Side-chain replacements in a minibinder against a Fur-family nickel uptake regulator

Target sequence: MPKGSSDRPSTRSAQWQGRLRSKGYRLTPQRRLVLEAVAALRHATPEEIINYVREVASGVNMSTVYRTLDLLEELSLVTHTHLGHGAPTYHVAEDAGHVHLVCSSCGAVTEVGSEVVQSLIQRLDDEHGFAADVHHFAIFGRCSTCRSTT

Starting binder sequence: MEEIVRAIAARADDPRTIVRLLREIYDQAENKDEFARSFLRAAEEVLKESGLEEKYDDFVDAMLFLSMDDVSSMSDEEFDERVREVLQ

Backbone model:
């Protein structure tokens, strides 16, 4: 498949392997499984990540997951954010920015492409000389579910 | 299971060797999840007692490799290639 196939598991794994190899690391089973968990869960807490890993091998302990996350974050393959008052969540590092829509009522997170804020970004630059960083951009509001139940 | 872990720890310095030593035993296990749980618990205890805690991640990588890939259907050549590709 041509452009836009980077979301497939096999293509994503090859990209991770290449990025790790360029930094002198291999895509080990632990690193792959943690990356797969983070990618599949999107905004995973460490507890959710260990639960994913333990479905493959239930004897894996939490310190293994934390060491792996620390390395992957140091290598810029994952990053964490605080999308609420709870534990930080991890997501795969992005080449292009994403905007997070966070429901203040239920905590649901929806990722949308940065194109939804392009005119905002352009106006901030044109009118205020401000270069907005969309890689960590979050918009808080209420999701359609919570709005319809009020 | 501790005896298996001790034998492996005495012979193996990397996860590739651990996987090769475990392949047949793991493949023959009736309950692979219980095997993995028992193996990793025993590894944690034995390596700690032996002052070899730094090897624990290699044991985890080996067990995850055997658990994630369909190694039971691989030829020996495919297995060796996959081991070299995936493990340190």
């Amino acid at each position: 498949m041509p452009k836009g196939s980077s979301d497939r598991p096999s293509t994503r794994s090859a990209q991770w392997q290449g990025r790790l190899r360029s930094k002198g690391y291999r895509l080990t089973p632990q690193r792959r499984l943690v990356l797969e968990a983070v990618a599949a869960l999107r905004h995973a807490t460490p507890e959710e990540i260990i639960n994913y890993v333990r479905e493959v091998a239930s004897g894996v302990n939490m310190s293994t997951v934390y060491r792996t996350l620390d390395l992957l974050e140091e290598l810029s393959l994952v990053t964490h954010t605080h999308l609420g008052h709870g534990a930080p969540t991890y997501h795969v590092a992005e080449d292009a920015g994403h905007v997070h829509l966070v429901c203040s009522s239920c905590g649901a997170v929806t990722e949308v492409g940065s194109e939804v804020v392009q005119s905002l970004i352009q106006r901030l630059d044109d009118e205020h000389g401000f270069a907005a960083d969309v890689h960590h951009f979050a918009i808080f509001g209420r999701c359609s579910t919570c709005r319809s139940t009020t | 299971m501790e005896e298996i872990v001790r034998a492996i720890a005495a012979r193996a310095d990397d996860p590739r060797t651990i996987v090769r030593l475990l392949r047949e035993i793991y493949d023959q296990a009736e309950n692979k999840d219980e095997f993995a749980r028992s193996f990793l618990r025993a590894a944690e205890e034995v390596l700690k007692e032996s002052g070899l805690e730094e090897k624990y991640d290699d044991f985890v990588d080996a067990m995850l490799f055997l658990s994630m890939d369909d190694v039971s259907s691989m030829s020996d050549e495919e297995f060796d290639e996959r081991v070299r590709e995936v493990l340190q």

The target is a nickel uptake regulator of the Fur family, and the binder is a helical protein of 88 residues. The site takes in two stretches of the target: a loop around Arg26 leading into a helix bearing Pro29, Gln30 and Leu33, and a loop from Ala57 to Asn61 leading into a helix bearing Thr64 and Arg67. At the start, binder helix 4 lies against Pro29, Gln30 and Leu33, helix 3 meets Ser58 and Gly59, and helix 5 and the tail reach Arg26 and Pro29.

Every structure here, and every gain, loss or tie, is computed rather than measured. Each mutant is made from and compared with the baseline, the best design so far.

1. Problem: What does L64Y, an aromatic ring in place of a leucine on binder helix 4, do to the starting design? Solution: It is computed to be strongly unfavorable. Leu64 rests against target Pro29, Gln30 and Leu33, whereas the tyrosine mutant cannot be placed reliably on the target. The ring may be too bulky, though there are no trustworthy new contacts to confirm this. Leu64 stays.

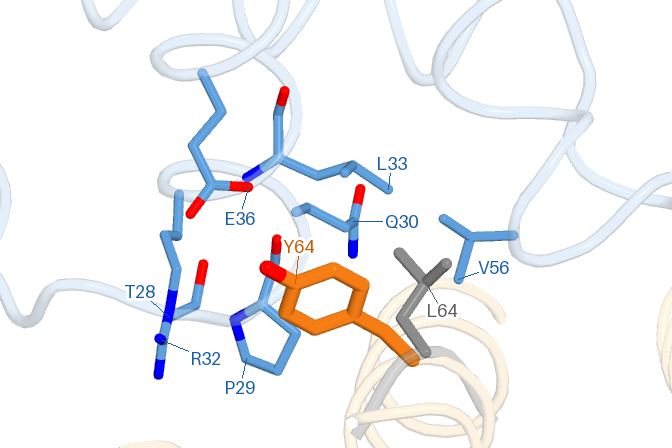
L64Y is overlaid on the earlier design's pose near target Pro29, Gln30 and Leu33, with the old side chain gray, the new one orange and target residues blue. Throughout, dashed lines are the polar contacts of just the one model drawn; some don't hold up in repeat predictions, and the text doesn't count them.

2. Problem: How does the same exchange fare on binder helix 3, as L40Y? Solution: The mutant is predicted to bind far more tightly and becomes the baseline. Leu40 touches only target Gly59, while Tyr40 spreads across Ala57, Gly59 and Val60. Glycine leaves the loop's backbone exposed, which plausibly suits a broad, flat ring. Elsewhere, binder Glu44 and Tyr56 now meet target Asn61, with Tyr56 hydrogen bonding to its backbone, and binder Arg16 is no longer close to the like charge of target Arg26.

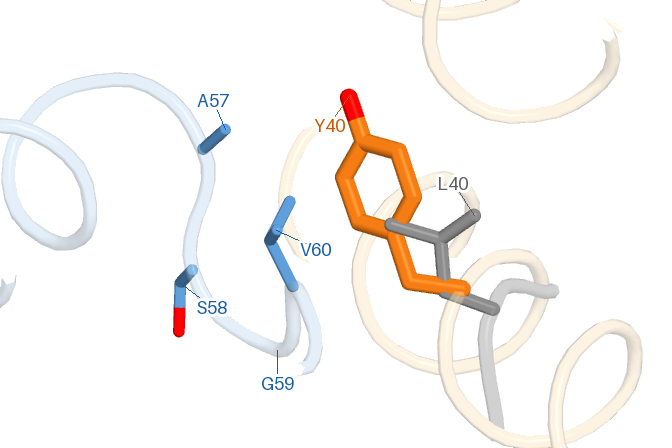
L40Y is shown beside target Ala57, Ser58, Gly59 and Val60.

3. Problem: What follows from S67Q, which lengthens a polar side chain on binder helix 4? Solution: The calculation finds little difference, so Ser67 remains. In the baseline the serine has no consistent partner, and glutamine reaches target Ala57. That added touch apparently offers too little to matter.

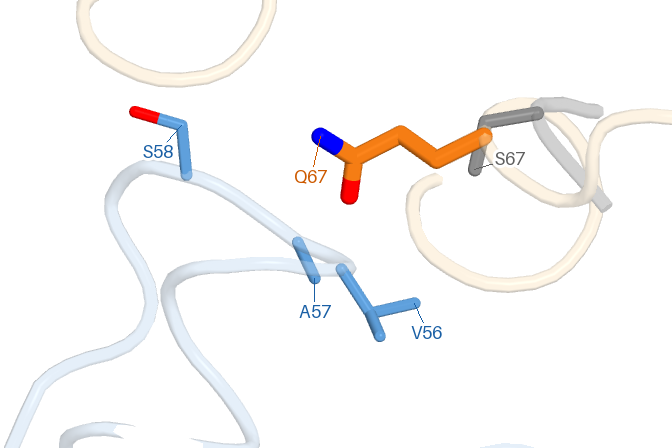
S67Q is shown with target Val56, Ala57 and Ser58.

4. Problem: V60N puts an amide in place of a small hydrophobic group on binder helix 4; how does the design respond? Solution: The replacement is expected to hurt badly and is dropped. Binder Val60 nestles against Gln30 and the target's own Val60, whereas asparagine offers only a hydrogen bond to Gln30. Binder Glu44 also leaves target Asn61, and binder Arg16 again approaches target Arg26. The polar bond seems a poor exchange for nonpolar contact spanning both stretches of the site.

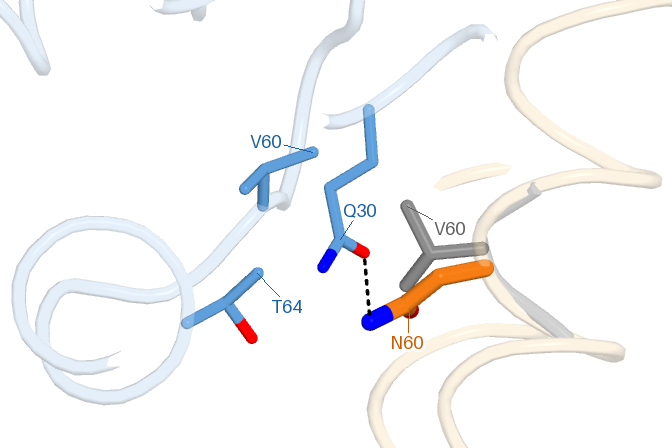
Binder replacement V60N is shown among target Gln30, Val60 and Thr64.

5. Problem: What happens when D61S trades an acid on binder helix 4 for a short hydroxyl side chain? Solution: The calculation disfavors it, and Asp61 is kept. The aspartate lies against target Pro29 and Gln30 and hydrogen bonds to the Gln30 backbone. Serine still touches Pro29 and bonds to Gln30, but the backbone bond disappears. The binder also shifts, its Arg37 moving from target Ser58 to Gly59 and its Tyr56 gaining bonds to target Asn61 and Thr64. Carboxylates suit the exposed backbone NH groups at the start of a helix, which may explain the preference.

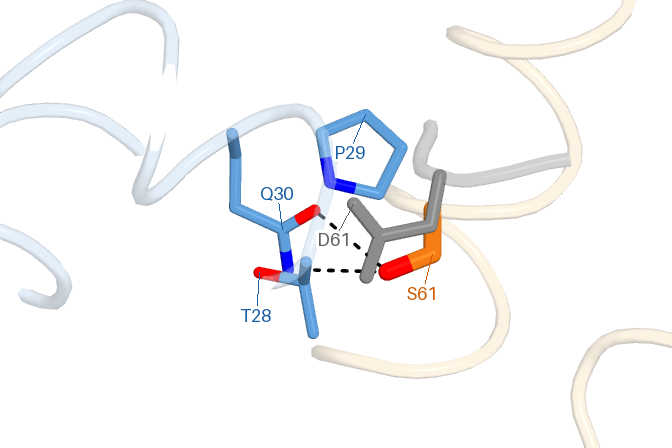
D61S is shown next to target Thr28, Pro29 and Gln30.

6. Problem: Does it matter where the side chain branches, as in L64I on binder helix 4? Solution: Predicted binding is essentially unchanged. Isoleucine preserves leucine's contacts with target Pro29, Gln30 and Leu33 and adds Ala57, while binder Arg37 loses its hydrogen bond to target Ser58. An aliphatic group of equal volume appears to serve equally well. The baseline keeps Leu64.

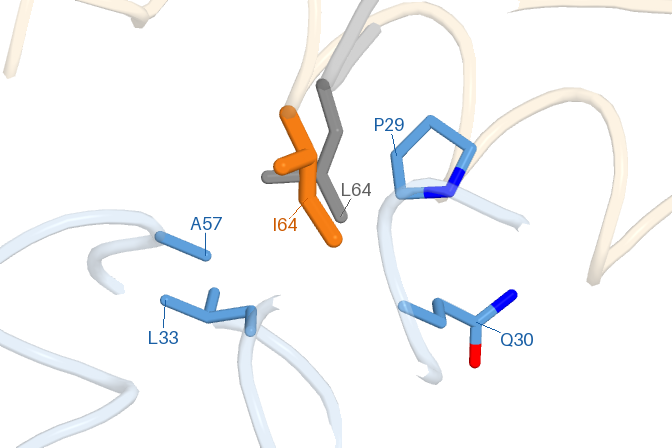
L64I is shown amid target Pro29, Gln30, Leu33 and Ala57.

7. Problem: What is the effect of D57E, which extends an acid on binder helix 4 by one carbon? Solution: It is computed to be neutral, and Asp57 stays. Both acids hydrogen bond to target Thr64 and form a salt bridge with Arg67. Glutamate adds packing against Thr64 and a backbone hydrogen bond with Gln30, while other binder contacts rearrange along target Ala57 to Gly59. The preserved charge pairing probably counts for more than the length.

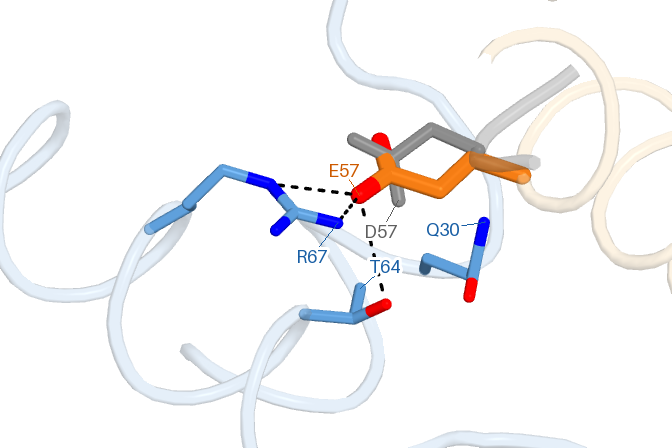
D57E is shown with target Gln30, Thr64 and Arg67.

8. Problem: How does L64V, one carbon smaller on binder helix 4, compare with the baseline? Solution: This mutant is predicted to bind much more weakly and is set aside. Leucine reaches target Pro29, Gln30 and Leu33, but valine reaches only Pro29, and binder Glu44 loses touch with target Asn61. Since the similarly branched isoleucine is tolerated, the likely fault is insufficient reach.

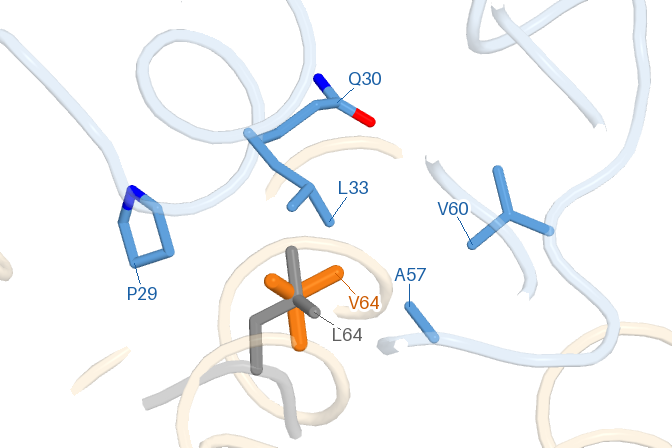
L64V is shown near target Pro29, Gln30, Leu33, Ala57 and Val60.

9. Problem: V86D turns a hydrophobic residue on binder helix 5 into an acid; which way does the prediction go? Solution: The replacement is favored by the calculation, making L40Y/V86D the baseline. Val86 sits against target Pro29, while Asp86 only grazes Leu27, Thr28, Pro29 and Arg32, and binder Arg16 returns to the vicinity of target Arg26. These contacts do not explain the gain. A negative charge may suit this arginine-rich stretch, although Asp86 shows no salt bridge.

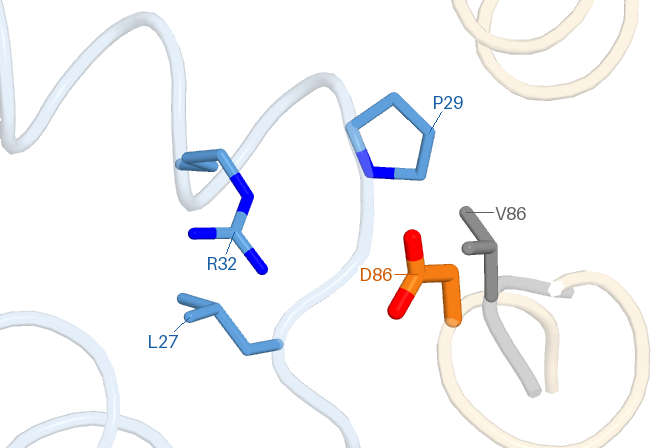
V86D is shown beside target Leu27, Pro29 and Arg32.

10. Problem: What comes of R82K, one basic residue for another on binder helix 5? Solution: No real change is expected, and Arg82 is retained. The arginine has no lasting contact in this baseline, while lysine comes near the positive charge of target Arg32. Any repulsion seems small, perhaps because water screens it.

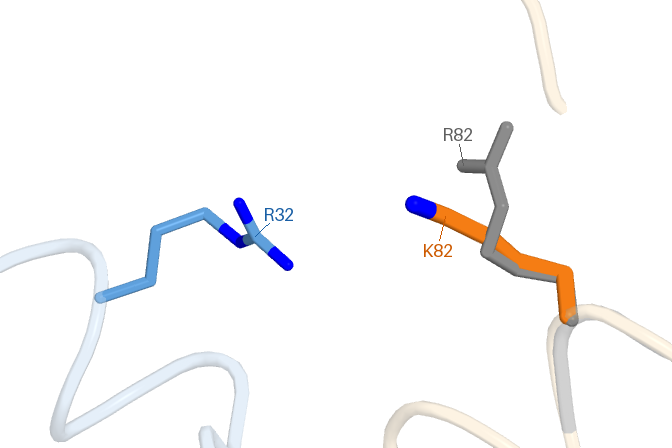
R82K is shown with target Arg32.

11. Problem: Does removing a positive charge from binder helix 3, through R41N, alter the outcome? Solution: The mutant is computed to be about level with the baseline, which stands. Arginine and asparagine alike merely brush target Gly59, suggesting a peripheral position.

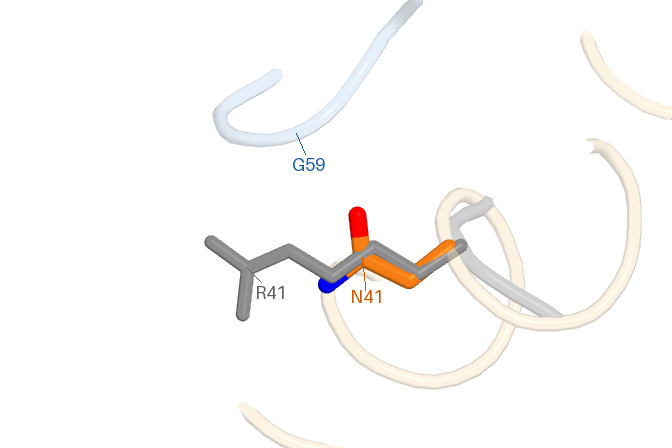
R41N is shown near target Gly59.

12. Problem: What does L87F, an aromatic replacement in the binder's tail, bring? Solution: It is expected neither to help nor to hurt, so Leu87 stays. Either side chain leans on target Pro29, and the mutant loses the hydrogen bond from binder Arg37 to target Ser58. The tail seems to have room for a ring but no new partner for it.

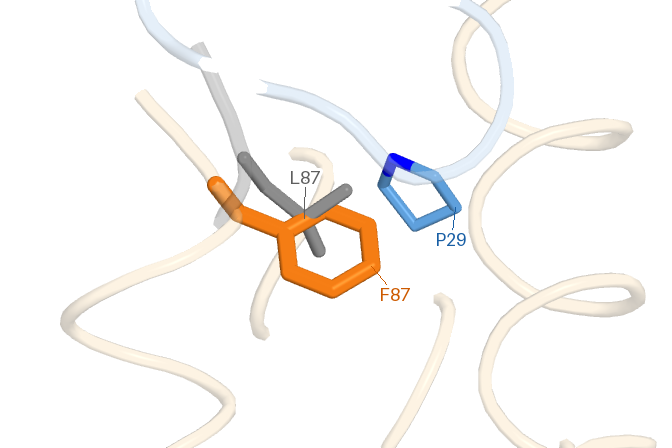
L87F is shown against target Pro29.

13. Problem: How does D61S on binder helix 4 fare now that the baseline carries Asp86? Solution: Here it is computed to be strongly unfavorable, and Asp61 remains. Serine retains a hydrogen bond to target Gln30 but gives up the bond to its backbone and the close fit against Pro29 and Gln30. Hydrogen bonds from binder Arg37 to target Ser58 and from binder Asp57 to target Gln30 also vanish. Both serine mutants lose the bond from position 61 to the Gln30 backbone, which supports its importance.

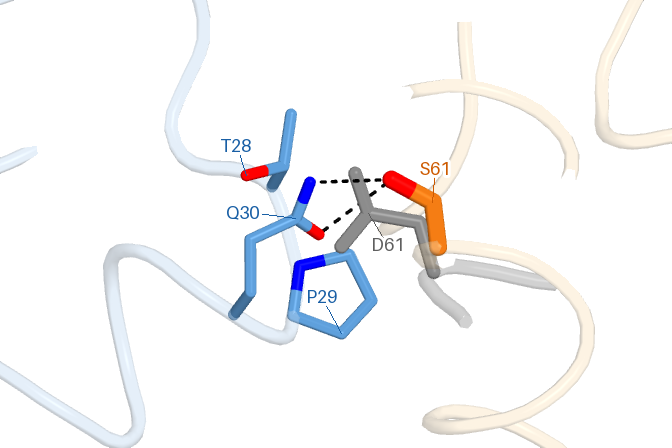
D61S is shown with target Thr28, Pro29 and Gln30.

14. Problem: What is the result of L64W, which places an indole on binder helix 4? Solution: The calculation heavily disfavors it, and the baseline holds. Leucine's fit against target Pro29, Gln30 and Leu33 gives way to a complex with no dependable arrangement. Crowding is a reasonable guess, but the contacts cannot establish it.

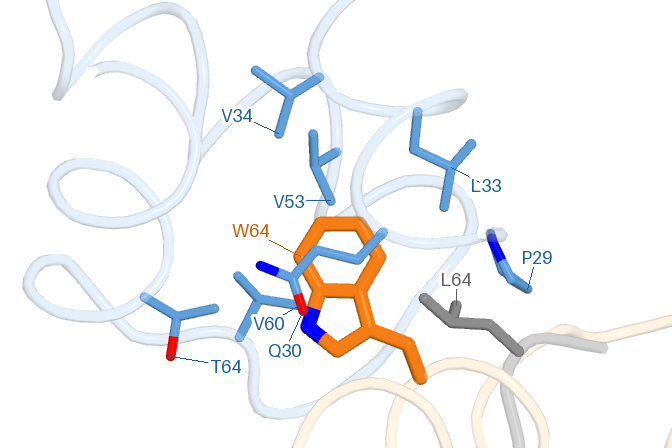
L64W is shown among target Pro29, Gln30, Leu33, Val34, Val53 and Val60.

15. Problem: What does L64Y on binder helix 4 do in the L40Y/V86D background? Solution: Much weaker binding is predicted, so Leu64 is kept. This time the tyrosine can be placed, touching target Pro29, Leu33 and Val56 but missing leucine's contact with Gln30. New contacts of binder Asp57 with target Gln30 and binder Glu85 with target Arg26 do not compensate. Taken together, the mutants at position 64 suggest a space that valine underfills and aromatic rings fit poorly.

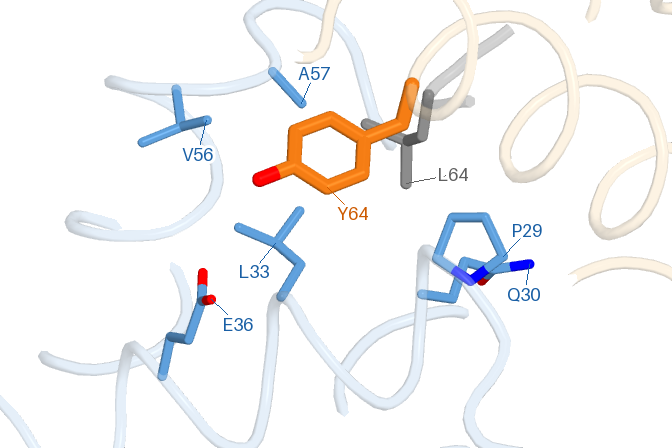
L64Y is shown beside target Pro29, Gln30, Leu33 and Val56.

16. Problem: E85D shortens an acid on binder helix 5; what changes? Solution: The computed effect is negligible, and Glu85 stays. Glutamate skims target Gln17 and Arg26, and aspartate skims Arg21 and Arg26. With the charge preserved and neither firmly engaged, there is presumably little at stake.

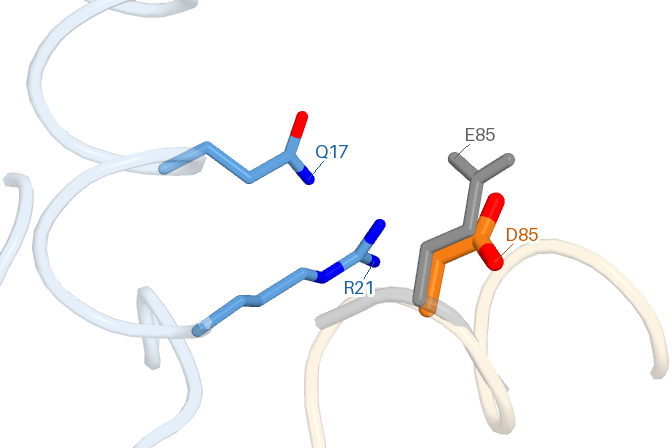
E85D is shown near target Gln17 and Arg21.

17. Problem: What happens when D57G removes a side chain from binder helix 4? Solution: It is expected to hurt greatly and is not carried forward. Glycine keeps the backbone hydrogen bond with target Gln30 but loses the bond to Thr64 and the salt bridge with Arg67. Binder Arg37 also loses its bond to target Ser58. Because glutamate is tolerated, the missing carboxylate is the likely cause, though glycine may also loosen the helix.

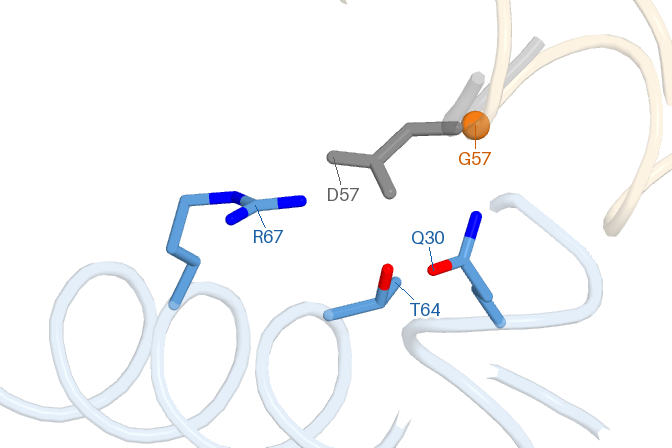
D57G is shown with target Gln30, Thr64 and Arg67.

The best design overall is L40Y/V86D, which has a confidently modelled interface and is predicted to bind far more tightly than the start.

Final binder sequence: MEEIVRAIAARADDPRTIVRLLREIYDQAENKDEFARSFYRAAEEVLKESGLEEKYDDFVDAMLFLSMDDVSSMSDEEFDERVREDLQ

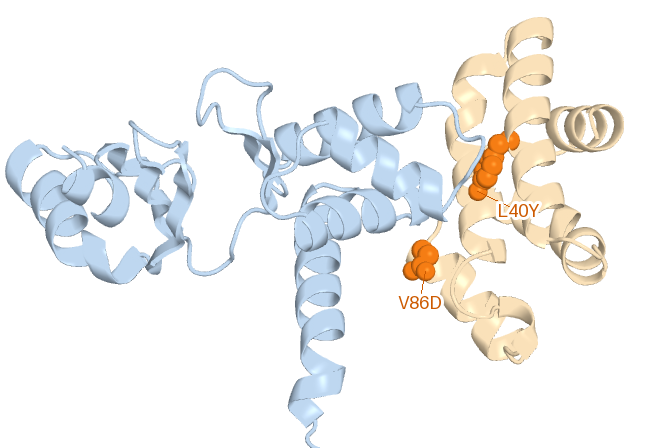
The final complex is shown with the target pale blue, the binder pale orange and the side chains of L40Y/V86D as orange spheres.

What does this target want from a binder? The predictions favor a helix laid against target Pro29 and Gln30, with leucine or isoleucine at binder position 64 reaching target Leu33 and a nonpolar valine at 60 spanning both stretches of the site. They also favor aspartate at binder position 61 to meet the target's Gln30 backbone, and either acid at 57 to engage target Thor64 and Arg67.

Beyond that helix, the calculation prefers tyrosine at binder position 40, covering the target loop around Gly59, and aspartate at 86, for less certain reasons. Binder positions 41, 67, 82, 85 and 87 are indifferent to the one replacement tried at each. The predictions argue against valine, tyrosine or tryptophan at 64, asparagine at 60, and giving up the acids at 57 and 61 for glycine and serine, respectively.